The starting design was an antibody Fv directed at a bacterial ParB-like nuclease family protein, and the model could not say with confidence how it sat on that target. Every structure and binding outcome described here was computed, and none was measured.

Target sequence: MRKQYHLRSSLRGLLAWDVHRLIALTETQALPHVSIPLSSIRELDECFWFQDENSPPTCRAIAEHAKLIAETDLAYPLILSSDGRVMDGMHRVAKALMLGREHITAVQFTADPEPDYIGVPEDKLPY

Starting design: VH: EVQLVQSGAEVKKPGSSVKVSCKASGYNATSYPMSWVRQAPGQGLEWMGEIEAVFDEIYYAQKFQGRVTITADESTSTAYMELSSLRSEDTAVYYCARVLFGGGGTLEYWGQGTLVTVSS VL: NFMLTQPHSVSESPGKTVTISCTRSSGSIGSNPVQWYQQRPGSAPTTVIYRNRNRPSGVPDRFSGSIDSSSNSASLTISGLKTEDEADYYCQSVDNSAISLVFGGGTKLTVL

The two are predicted to dock like this:
């Protein structure tokens, strides 16, 4: 259990969702588990983990992500936004791809939750 | 498939107003932020404002504050930009664009543009 | 408020590589992600790079983006130039303090 936030930038600054809250919301809303093709997950072909100069894809960073991929549990569904973007579970997607699977289990919000924090720099977020 | 279809070209007199529509299909226009950008002939892109209906927020570029009104109608899936007190320098192509949610200000899908000509 | 400054024009031969710069006037270029748009005459802009270096589906891998904190700039690099790459290119970022989108002035790319 590392990294607790899904992060996105906006006109108002950094948007942050507590991943534990996202998980609880998917359970409270009883969102159905669906099987989706890996080919529908656009983040596989994007610079998802290495988006700025403060997150360079060094050999160390790659090894750290590889460890997280190895340790992740495919029993937990991805969490998708209403438009199908990954809010949680990108290491599970990578693991499924490496294992040669064509599909992965997900839950998808019908309406995206509000962020927990708006405009709080990443190094100031509570952990 | 996401599409943004804008209203047709308009010719306006100085001092009047124009209201440009942008109909979203493939999603509802109020579900994602919508930016408005204009481009005068031979000139660059100029941001006018943005409606973030999910957060009940509307933002205007300082240059247009007081002259621009941006709205959206959930029932018709249509966003609108109205510019008042038109001058000849407001002659431009006006674009709506859907903002990629969490994409750092990325304008992911663009309307085809609406030419507004202001002439006497 | 900051400005993004681009060269007015650049040119290069087919098959060669061109780099278009985008320099931020104040504050760090790394504070907000940079986008790049391509606009052909008579058409709406299309995204070729977003969040500094991501390519949307359908954009060739010969388009790449980068950030250089020492020059406080972003760059769009187009390798293997084709005549179809001839267009205007705009960089764009967000100014969170002004709560606004900021575009660069645009660069006309000519492929000779």
């Amino acid at each position: 259990m590392r990294k607790q936030y899904h992060l996105r930038s906006s006109l108002r600054g950094l948007l942050a969702w507590d991943v534990h809250r996202l998980i609880a919301l998917t359970e409270t809303q009883a969102l159905p588990h669906v099987s989706i093709p890996l080919s529908s997950i656009r983040e596989l072909d994007e610079c998802f983990w290495f988006q700025d100069e403060n997150s360079p894809p060094t050999c160390r960073a790659i090894a750290e992500h590889a460890k997280l991929i190895a340790e992740t549990d495919l029993a937990y569904p991805l969490i998708l936004s209403s438009d199908g973007r990954v809010m949680d579970g990108m290491h599970r997607v990578a693991k499924a791809l490496m294992l040669g699977r064509e599909h992965i289990t997900a839950v998808q919000f019908t309406a995206d939750p509000e962020p927990d924090y708006i405009g709080v720099p990443e190094d100031k977020l509570p952990y | 498939e996401v599409q943004l279809v804008q209203s047709g070209a308009e010719v306006k007199k100085p001092g009047s107003s124009v209201k440009v529509s942008c109909k979203a299909s493939g999603y509802n226009a109020t579900s994602y932020p919508m930016s408005w950008v204009r481009q005068a002939p031979g000139q660059g892109l100029e941001w006018m404002g943005e409606i973030e209906a999910v957060f009940d927020e509307i933002y205007y570029a300082q240059k247009f504050q007081g002259r621009v009104t941006i709205t959206a109608d959930e029932s018709t899936s249509t966003a609108y930009m109205e510019l008042s007190s038109l001058r000849s320098e407001d002659t431009a192509v006006y674009y709506c664009a859907r903002v990629l949610f969490g994409g750092g200000g990325t304008l992911e899908y663009w309307g085809q543009g609406t030419l507004v000509t202001v002439s006497s | 408020n900051f400005m993004l400054t681009q060269p007015h024009s650049v040119s290069e031969s087919p098959g060669k590589t061109v780099t278009i710069s985008c320099t931020r006037s104040s504050g760090s270029i790394g504070s907000n992600p940079v986008q790049w748009y391509q606009q052909r005459p008579g058409s709406a802009p299309t995204t070729v790079i977003y969040r500094n270096r991501n390519r949307p589906s359908g954009v060739p891998d010969r388009f790449s983006g980068s950030i250089d904190s020492s020059s406080n700039s972003a760059s769009l690099t187009i390798s293997g130039l084709k005549t179809e790459d001839e267009a205007d290119y705009y960089c764009q970022s967000v100014d969170n303090s002004a709560i606004s989108l900021v575009f660069g002035g645009g660069t006309k790319l000519t492929v000779l």

Residues are numbered sequentially along each chain, without an antibody numbering scheme. Each round was built on the best design so far and compared with it.

Round 1 made the heavy-chain replacement E50M in CDR-H2, which was computed to be unfavorable. An acid gave way to a flexible, nonpolar side chain, but neither version had a reliable placement on the target, so contacts could not explain the difference. Heavy-chain Glu50 stayed.

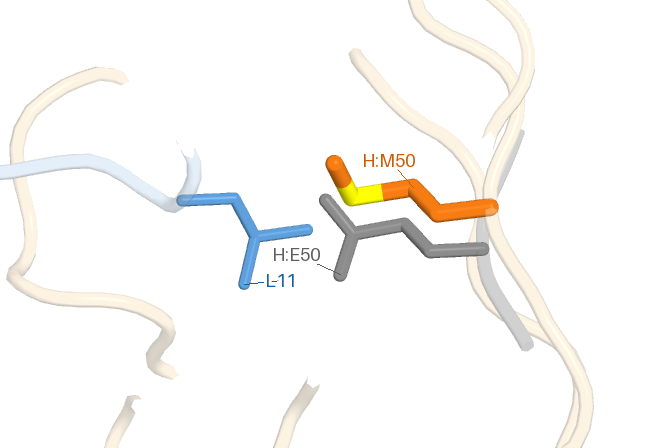
Heavy-chain E50M near target Leu11, with the old side chain in gray, the new one in orange and the target in blue. Each close-up shows one of several predicted models, with close polar atoms joined by dashes; the description keeps to bonds found in a majority of the models.

In round 2, heavy-chain F101T in CDR-H3 gave a better predicted binder. The Fv now took a defined position, with the threonine against target Arg8, Asp83 and Arg85. It formed a hydrogen bond to Asp83 and a backbone hydrogen bond to Arg85. A small side chain bearing a hydroxyl probably suited this charged patch better than a phenyl ring. The replacement was carried forward.

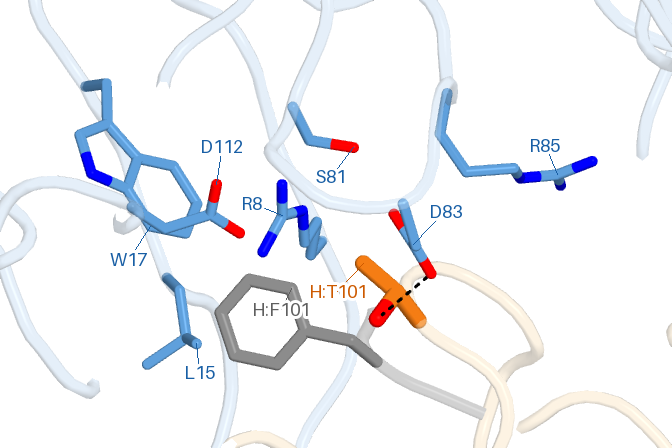
Heavy-chain F101T among target residues including Arg8, Asp83 and Arg85.

Round 3 tried heavy-chain E52M in CDR-H2, and predicted affinity decreased. The glutamate had formed a salt bridge with target Arg12, which uncharged methionine could not supply, and the variant had no clear docking position. The lost charge pair may have contributed, though it need not have been the whole cause. Heavy-chain Glu52 was retained.

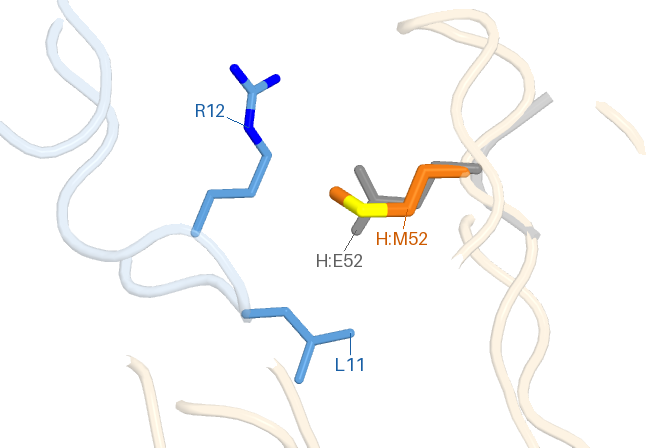
Heavy-chain E52M beside target Leu11 and Arg12.

Round 4 combined heavy-chain S31I in CDR-H1 with light-chain N54K in CDR-L2, and the variant was far less likely to bind, by the model. The serine had made no consistent contact, whereas the asparagine had rested on target Glu46 and hydrogen-bonded to the backbone of target Cys47. With both replaced, the placement became uncertain. Lysine might seem a natural partner for Glu46, but it may have been too long to reproduce the backbone bond. The two effects could not be separated, and both replacements were dropped.

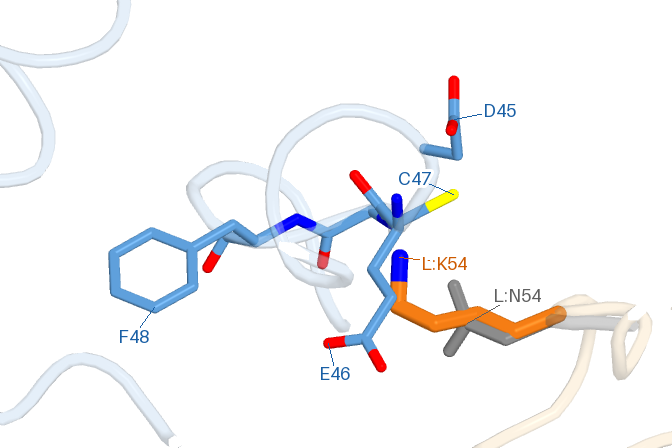
Light-chain N54K laid onto the earlier design's pose, near target Glu46 and Cys47.

Round 5 paired heavy-chain G102L and E108R in CDR-H3, a combination disfavored by the calculation. The glycine had only grazed target Arg8 and Arg85, while the glutamate had formed a salt bridge with target Arg42. No dependable complex emerged for the variant. Leucine may have crowded or stiffened the loop, or the new arginine may have repelled Arg42. Neither was kept.

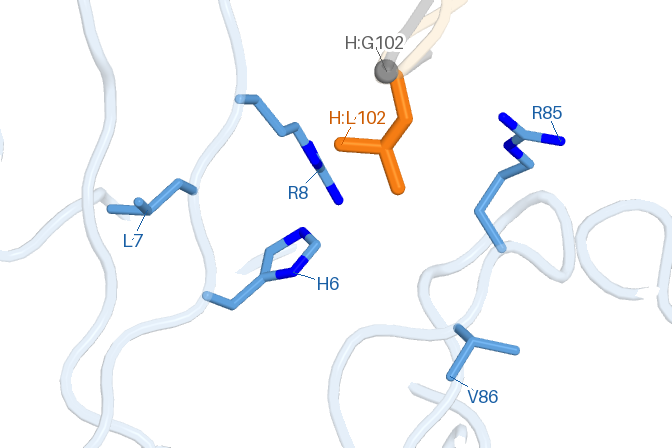
Heavy-chain G102L superimposed on the earlier design's pose, near target Arg8 and Arg85.

With heavy-chain F55L in CDR-H2, in round 6, predicted affinity increased. Phenylalanine had lain against target Glu114 and Pro115. Leucine kept the proline contact and reached target Arg12 and Ile118 in place of Glu114, while heavy-chain Glu57 gained a salt bridge with Arg12. The smaller, branched side chain seemingly fitted the nonpolar proline and isoleucine surface better and let the loop settle differently. F55L joined F101T in the best design so far.

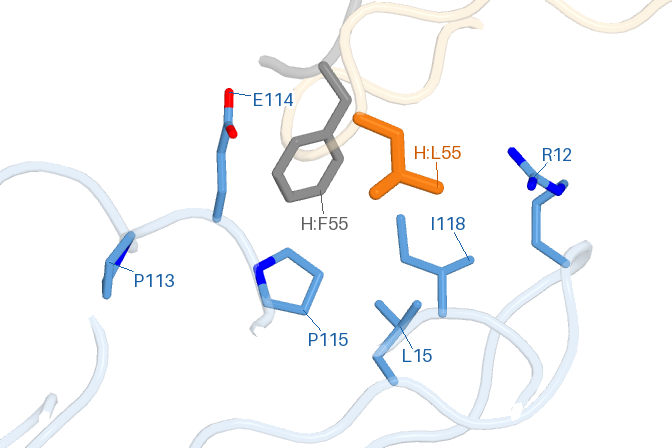
Heavy-chain F55L with target Arg12, Glu114, Pro115 and Ile118.

Round 7 applied heavy-chain E52M to this new background and produced a much poorer predicted binder. By now the glutamate had no persistent target contact, yet replacing it again left the complex unresolved. Direct contacts did not explain this, and a lost salt bridge could not account for both rounds. Heavy-chain Glu52, which stayed, perhaps supported the loop's shape or its overall negative charge.

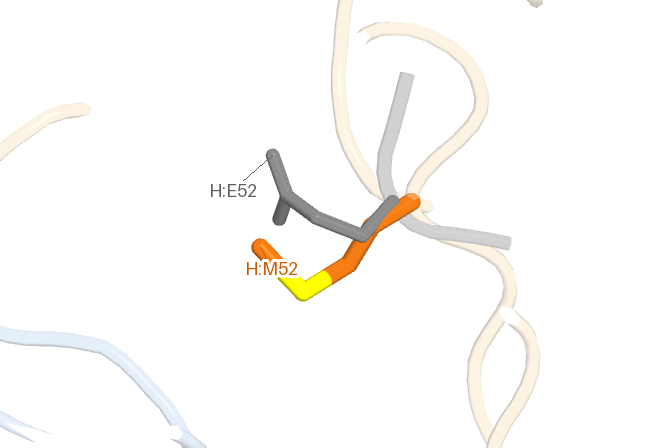
Heavy-chain E52M, with no target residue close enough to be drawn.

Light-chain N96Y in CDR-L3, the replacement in round 8, was computed to be unfavorable. Asparagine had hydrogen-bonded to the backbone of target Ser10 and Leu11 and leaned on target Gly13. Tyrosine touched all of these but made neither bond, and heavy-chain Val54 picked up contact with target Pro115. The extra packing apparently did not repay the loss of a well-placed amide, so the asparagine remained.

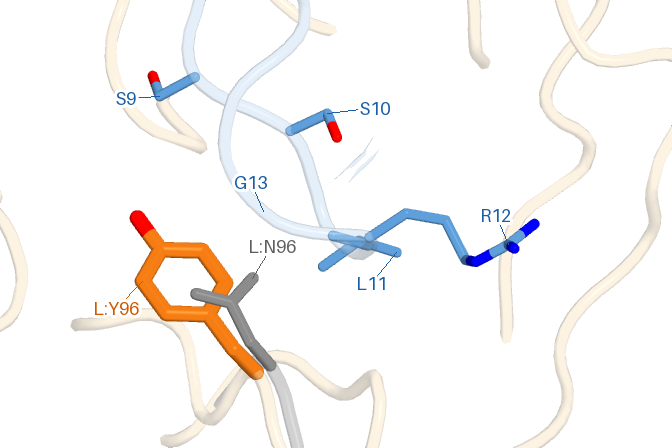
Light-chain N96Y along the target segment from Ser9 to Gly13.

Round 9 introduced heavy-chain Y59Q in CDR-H2, leaving the design less likely to bind, by the model. The tyrosine had covered target Leu11 and Arg12, whereas glutamine merely brushed Arg12. Heavy-chain Leu55 also lost target Ile118, although heavy-chain Glu57 gained packing against Arg12 and light-chain Arg51 against target Gln51. The broad ring probably offered this target loop a surface that glutamine could not match, and it was retained.

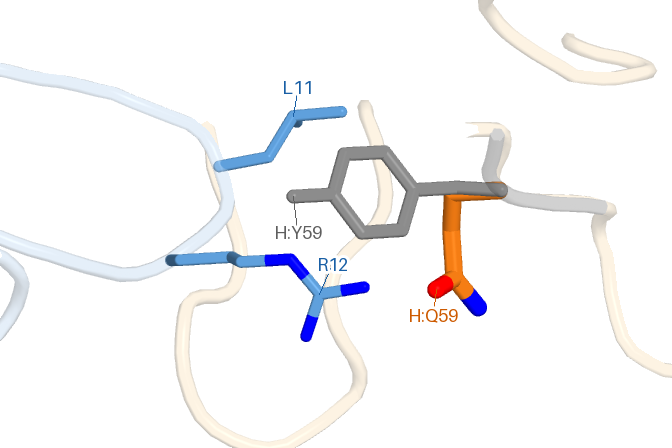
Heavy-chain Y59Q next to target Leu11 and Arg12.

In round 10, heavy-chain T101E was strongly disfavored by the calculation. Glutamate kept the backbone hydrogen bond to target Arg85 and added a salt bridge with target Arg8 and a hydrogen bond to target Ser81. However, it gave up threonine's bond to target Asp83 and put a negative charge close to both that residue and target Asp112. In this patch of mixed charge, those costs likely outweighed the new pairing. Threonine stayed.

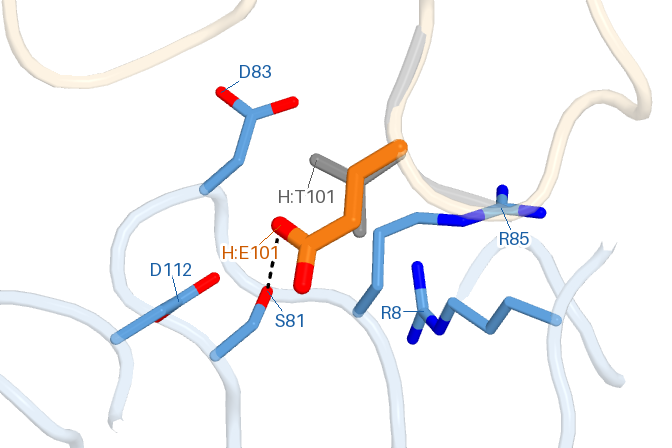
Heavy-chain T101E among target Arg8, Ser81, Asp83, Arg85 and Asp112.

Round 11 brought together heavy-chain E57R and light-chain N54F, and predicted affinity decreased sharply. The first reversed the charge that had paired with target Arg12, and the second removed the amide that had bonded to the backbone of target Cys47. The model could no longer place the Fv reliably. Either change could have been responsible, and both were discarded.

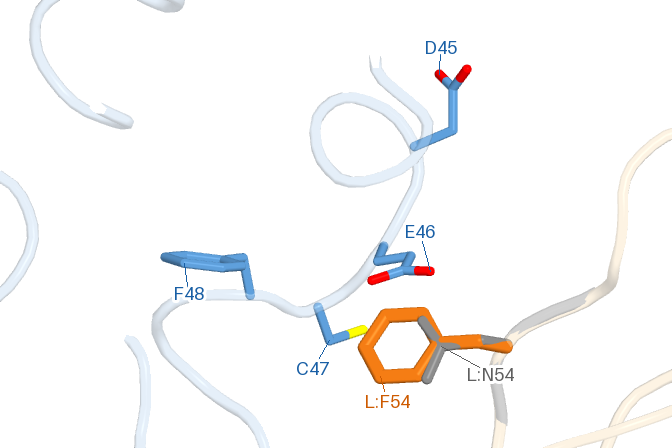
Light-chain N54F overlaid on the earlier design's pose, beside target Asp45 to Phe48.

Round 12 tested light-chain N54D with light-chain D95L in CDR-L3, yielding a far poorer predicted binder. Its position on the target was undetermined. Aspartate resembles asparagine in size, but it cannot ordinarily donate a side-chain hydrogen bond and would have faced the like charge of target Glu46. Light-chain Asp95 had only skimmed target Leu11, though it might have helped shape its own loop. Neither replacement was isolated, and neither was carried forward.

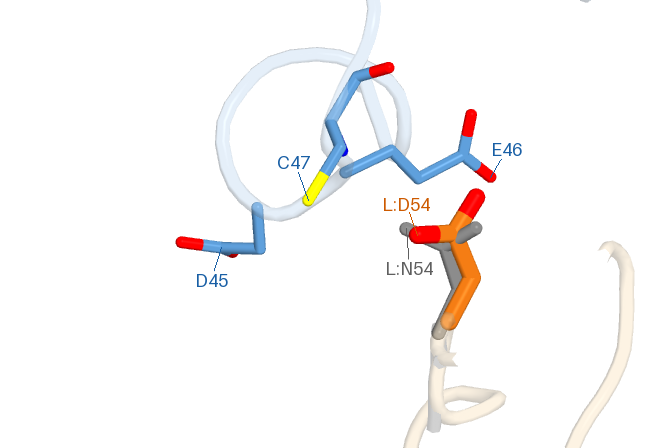
Light-chain N54D laid onto the earlier design's pose, with target Asp45, Glu46 and Cys47.

Heavy-chain T101I, in round 13, was computed to be highly unfavorable. Threonine's contacts with target Arg8, Asp83 and Arg85 gave way to an ill-defined complex. Isoleucine branches as threonine does, but it is larger and lacks the hydroxyl. Taken with the phenylalanine and glutamate results, this suggested a site suited to something small, polar and uncharged. Threonine was again kept.

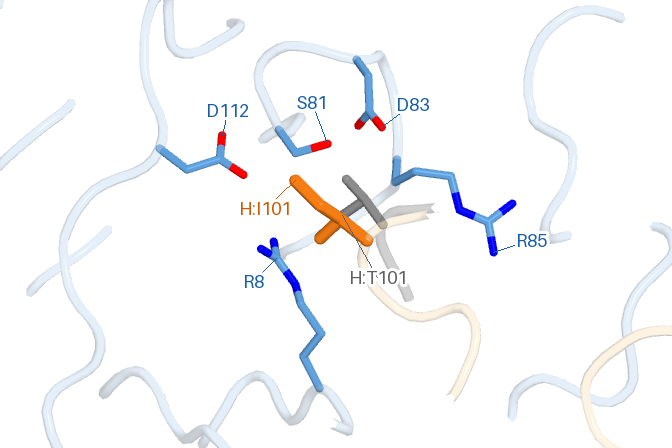
Heavy-chain T101I superimposed on the earlier design's pose, near target Arg8, Asp83 and Arg85.

Round 14 combined heavy-chain L100D in CDR-H3 with light-chain R51F in CDR-L2, and predicted affinity increased greatly. Leucine had scarcely reached target Arg42, whereas aspartate formed salt bridges with both Arg42 and target Arg85, despite lying near target Asp83. The light-chain arginine had paired with target Glu46 and hydrogen-bonded to target Gln51, but it had also sat close to the positive Arg85. Phenylalanine simply rested against Gln51.

Heavy-chain Thr101 changed partners too, losing its bond to Asp83 and its contacts with Arg85 while gaining a hydrogen bond to target Arg8 and a backbone-to-backbone bond with target Ser9. Both replacements plausibly improved the charge balance around Arg85, but neither could be credited alone. They were carried forward together.

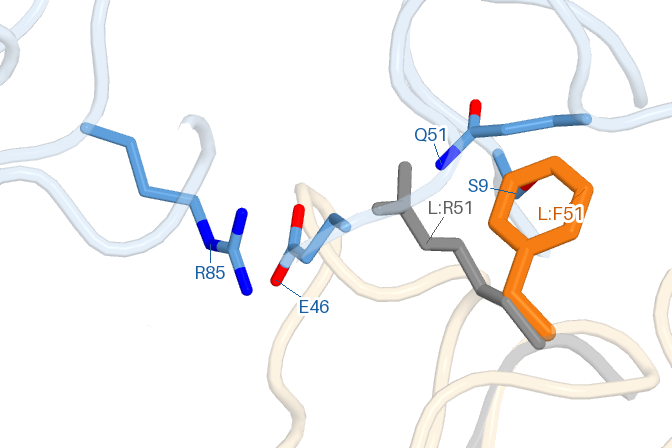
Light-chain R51F with target Ser9, Glu46, Gln51 and Arg85.

In round 15, light-chain V94T in CDR-L3 left predicted affinity essentially unchanged. Valine and threonine both lay against target Leu11, suggesting that their shared shape mattered more than their polarity. Heavy-chain Tyr32 lost a hydrogen bond to the backbone of target Ser82 without evident net cost. Valine stayed.

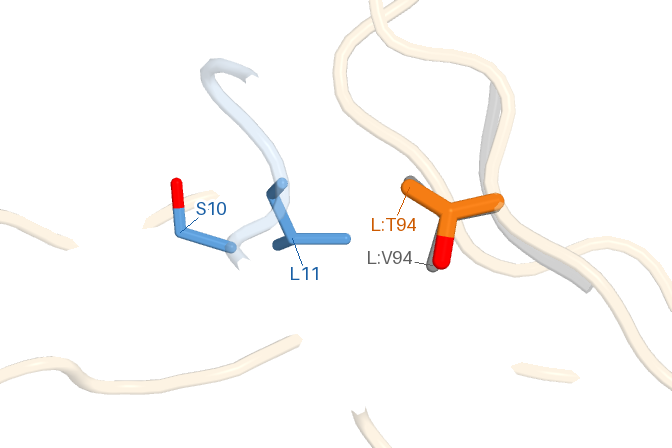
Light-chain V94T beside target Ser10 and Leu11.

The best design overall came from round 14 and carried heavy-chain F55L, L100D and F101T with light-chain R51F. It was a far better predicted binder than the start, and its interface was modelled with confidence.

Final design: VH: EVQLVQSGAEVKKPGSSVKVSCKASGYNATSYPMSWVRQAPGQGLEWMGEIEAVLDEIYYAQKFQGRVTITADESTSTAYMELSSLRSEDTAVYYCARVDTGGGGTLEYWGQGTLVTVSS VL: NFMLTQPHSVSESPGKTVTISCTRSSGSIGSNPVQWYQQRPGSAPTTVIYFNRNRPSGVPDRFSGSIDSSSNSASLTISGLKTEDEADYYCQSVDNSAISLVFGGGTKLTVL

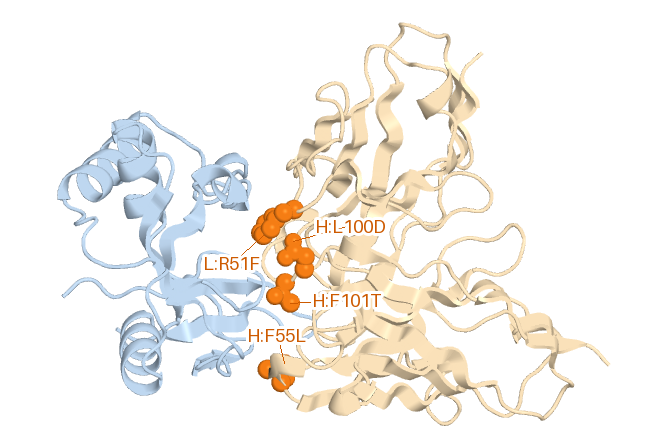
The whole final complex, with the target in pale blue, the binder in pale orange and the side chains that differ from the start as orange spheres.

For this target, the predictions favored acids facing its arginines: heavy-chain Asp100 at Arg42 and Arg85, heavy-chain Glu108 at Arg42, and heavy-chain Glu57 at Arg12. They preferred a small, neutral hydroxyl side chain at heavy-chain 101, an aliphatic one at heavy-chain 55 against target Pro115 and Ile118, and an aromatic one at heavy-chain 59 over target Leu11 and Arg12. Light-chain Asn54 and Asn96 supplied amides for bonding to the target backbone, light-chain Phe51 offered an uncharged surface to target Gln51, and light-chain 94 accepted valine or threonine. The evidence for heavy-chain 57, 100 and 108 and light-chain 51 and 54 rested on contacts and paired replacements only.

The predictions disfavored bulky nonpolar or acidic side chains at heavy-chain 101, trading the backbone hydrogen bonds of light-chain 96 for bulk, and replacing heavy-chain Glu50 or Glu52 with methionine, even where no salt bridge was apparent.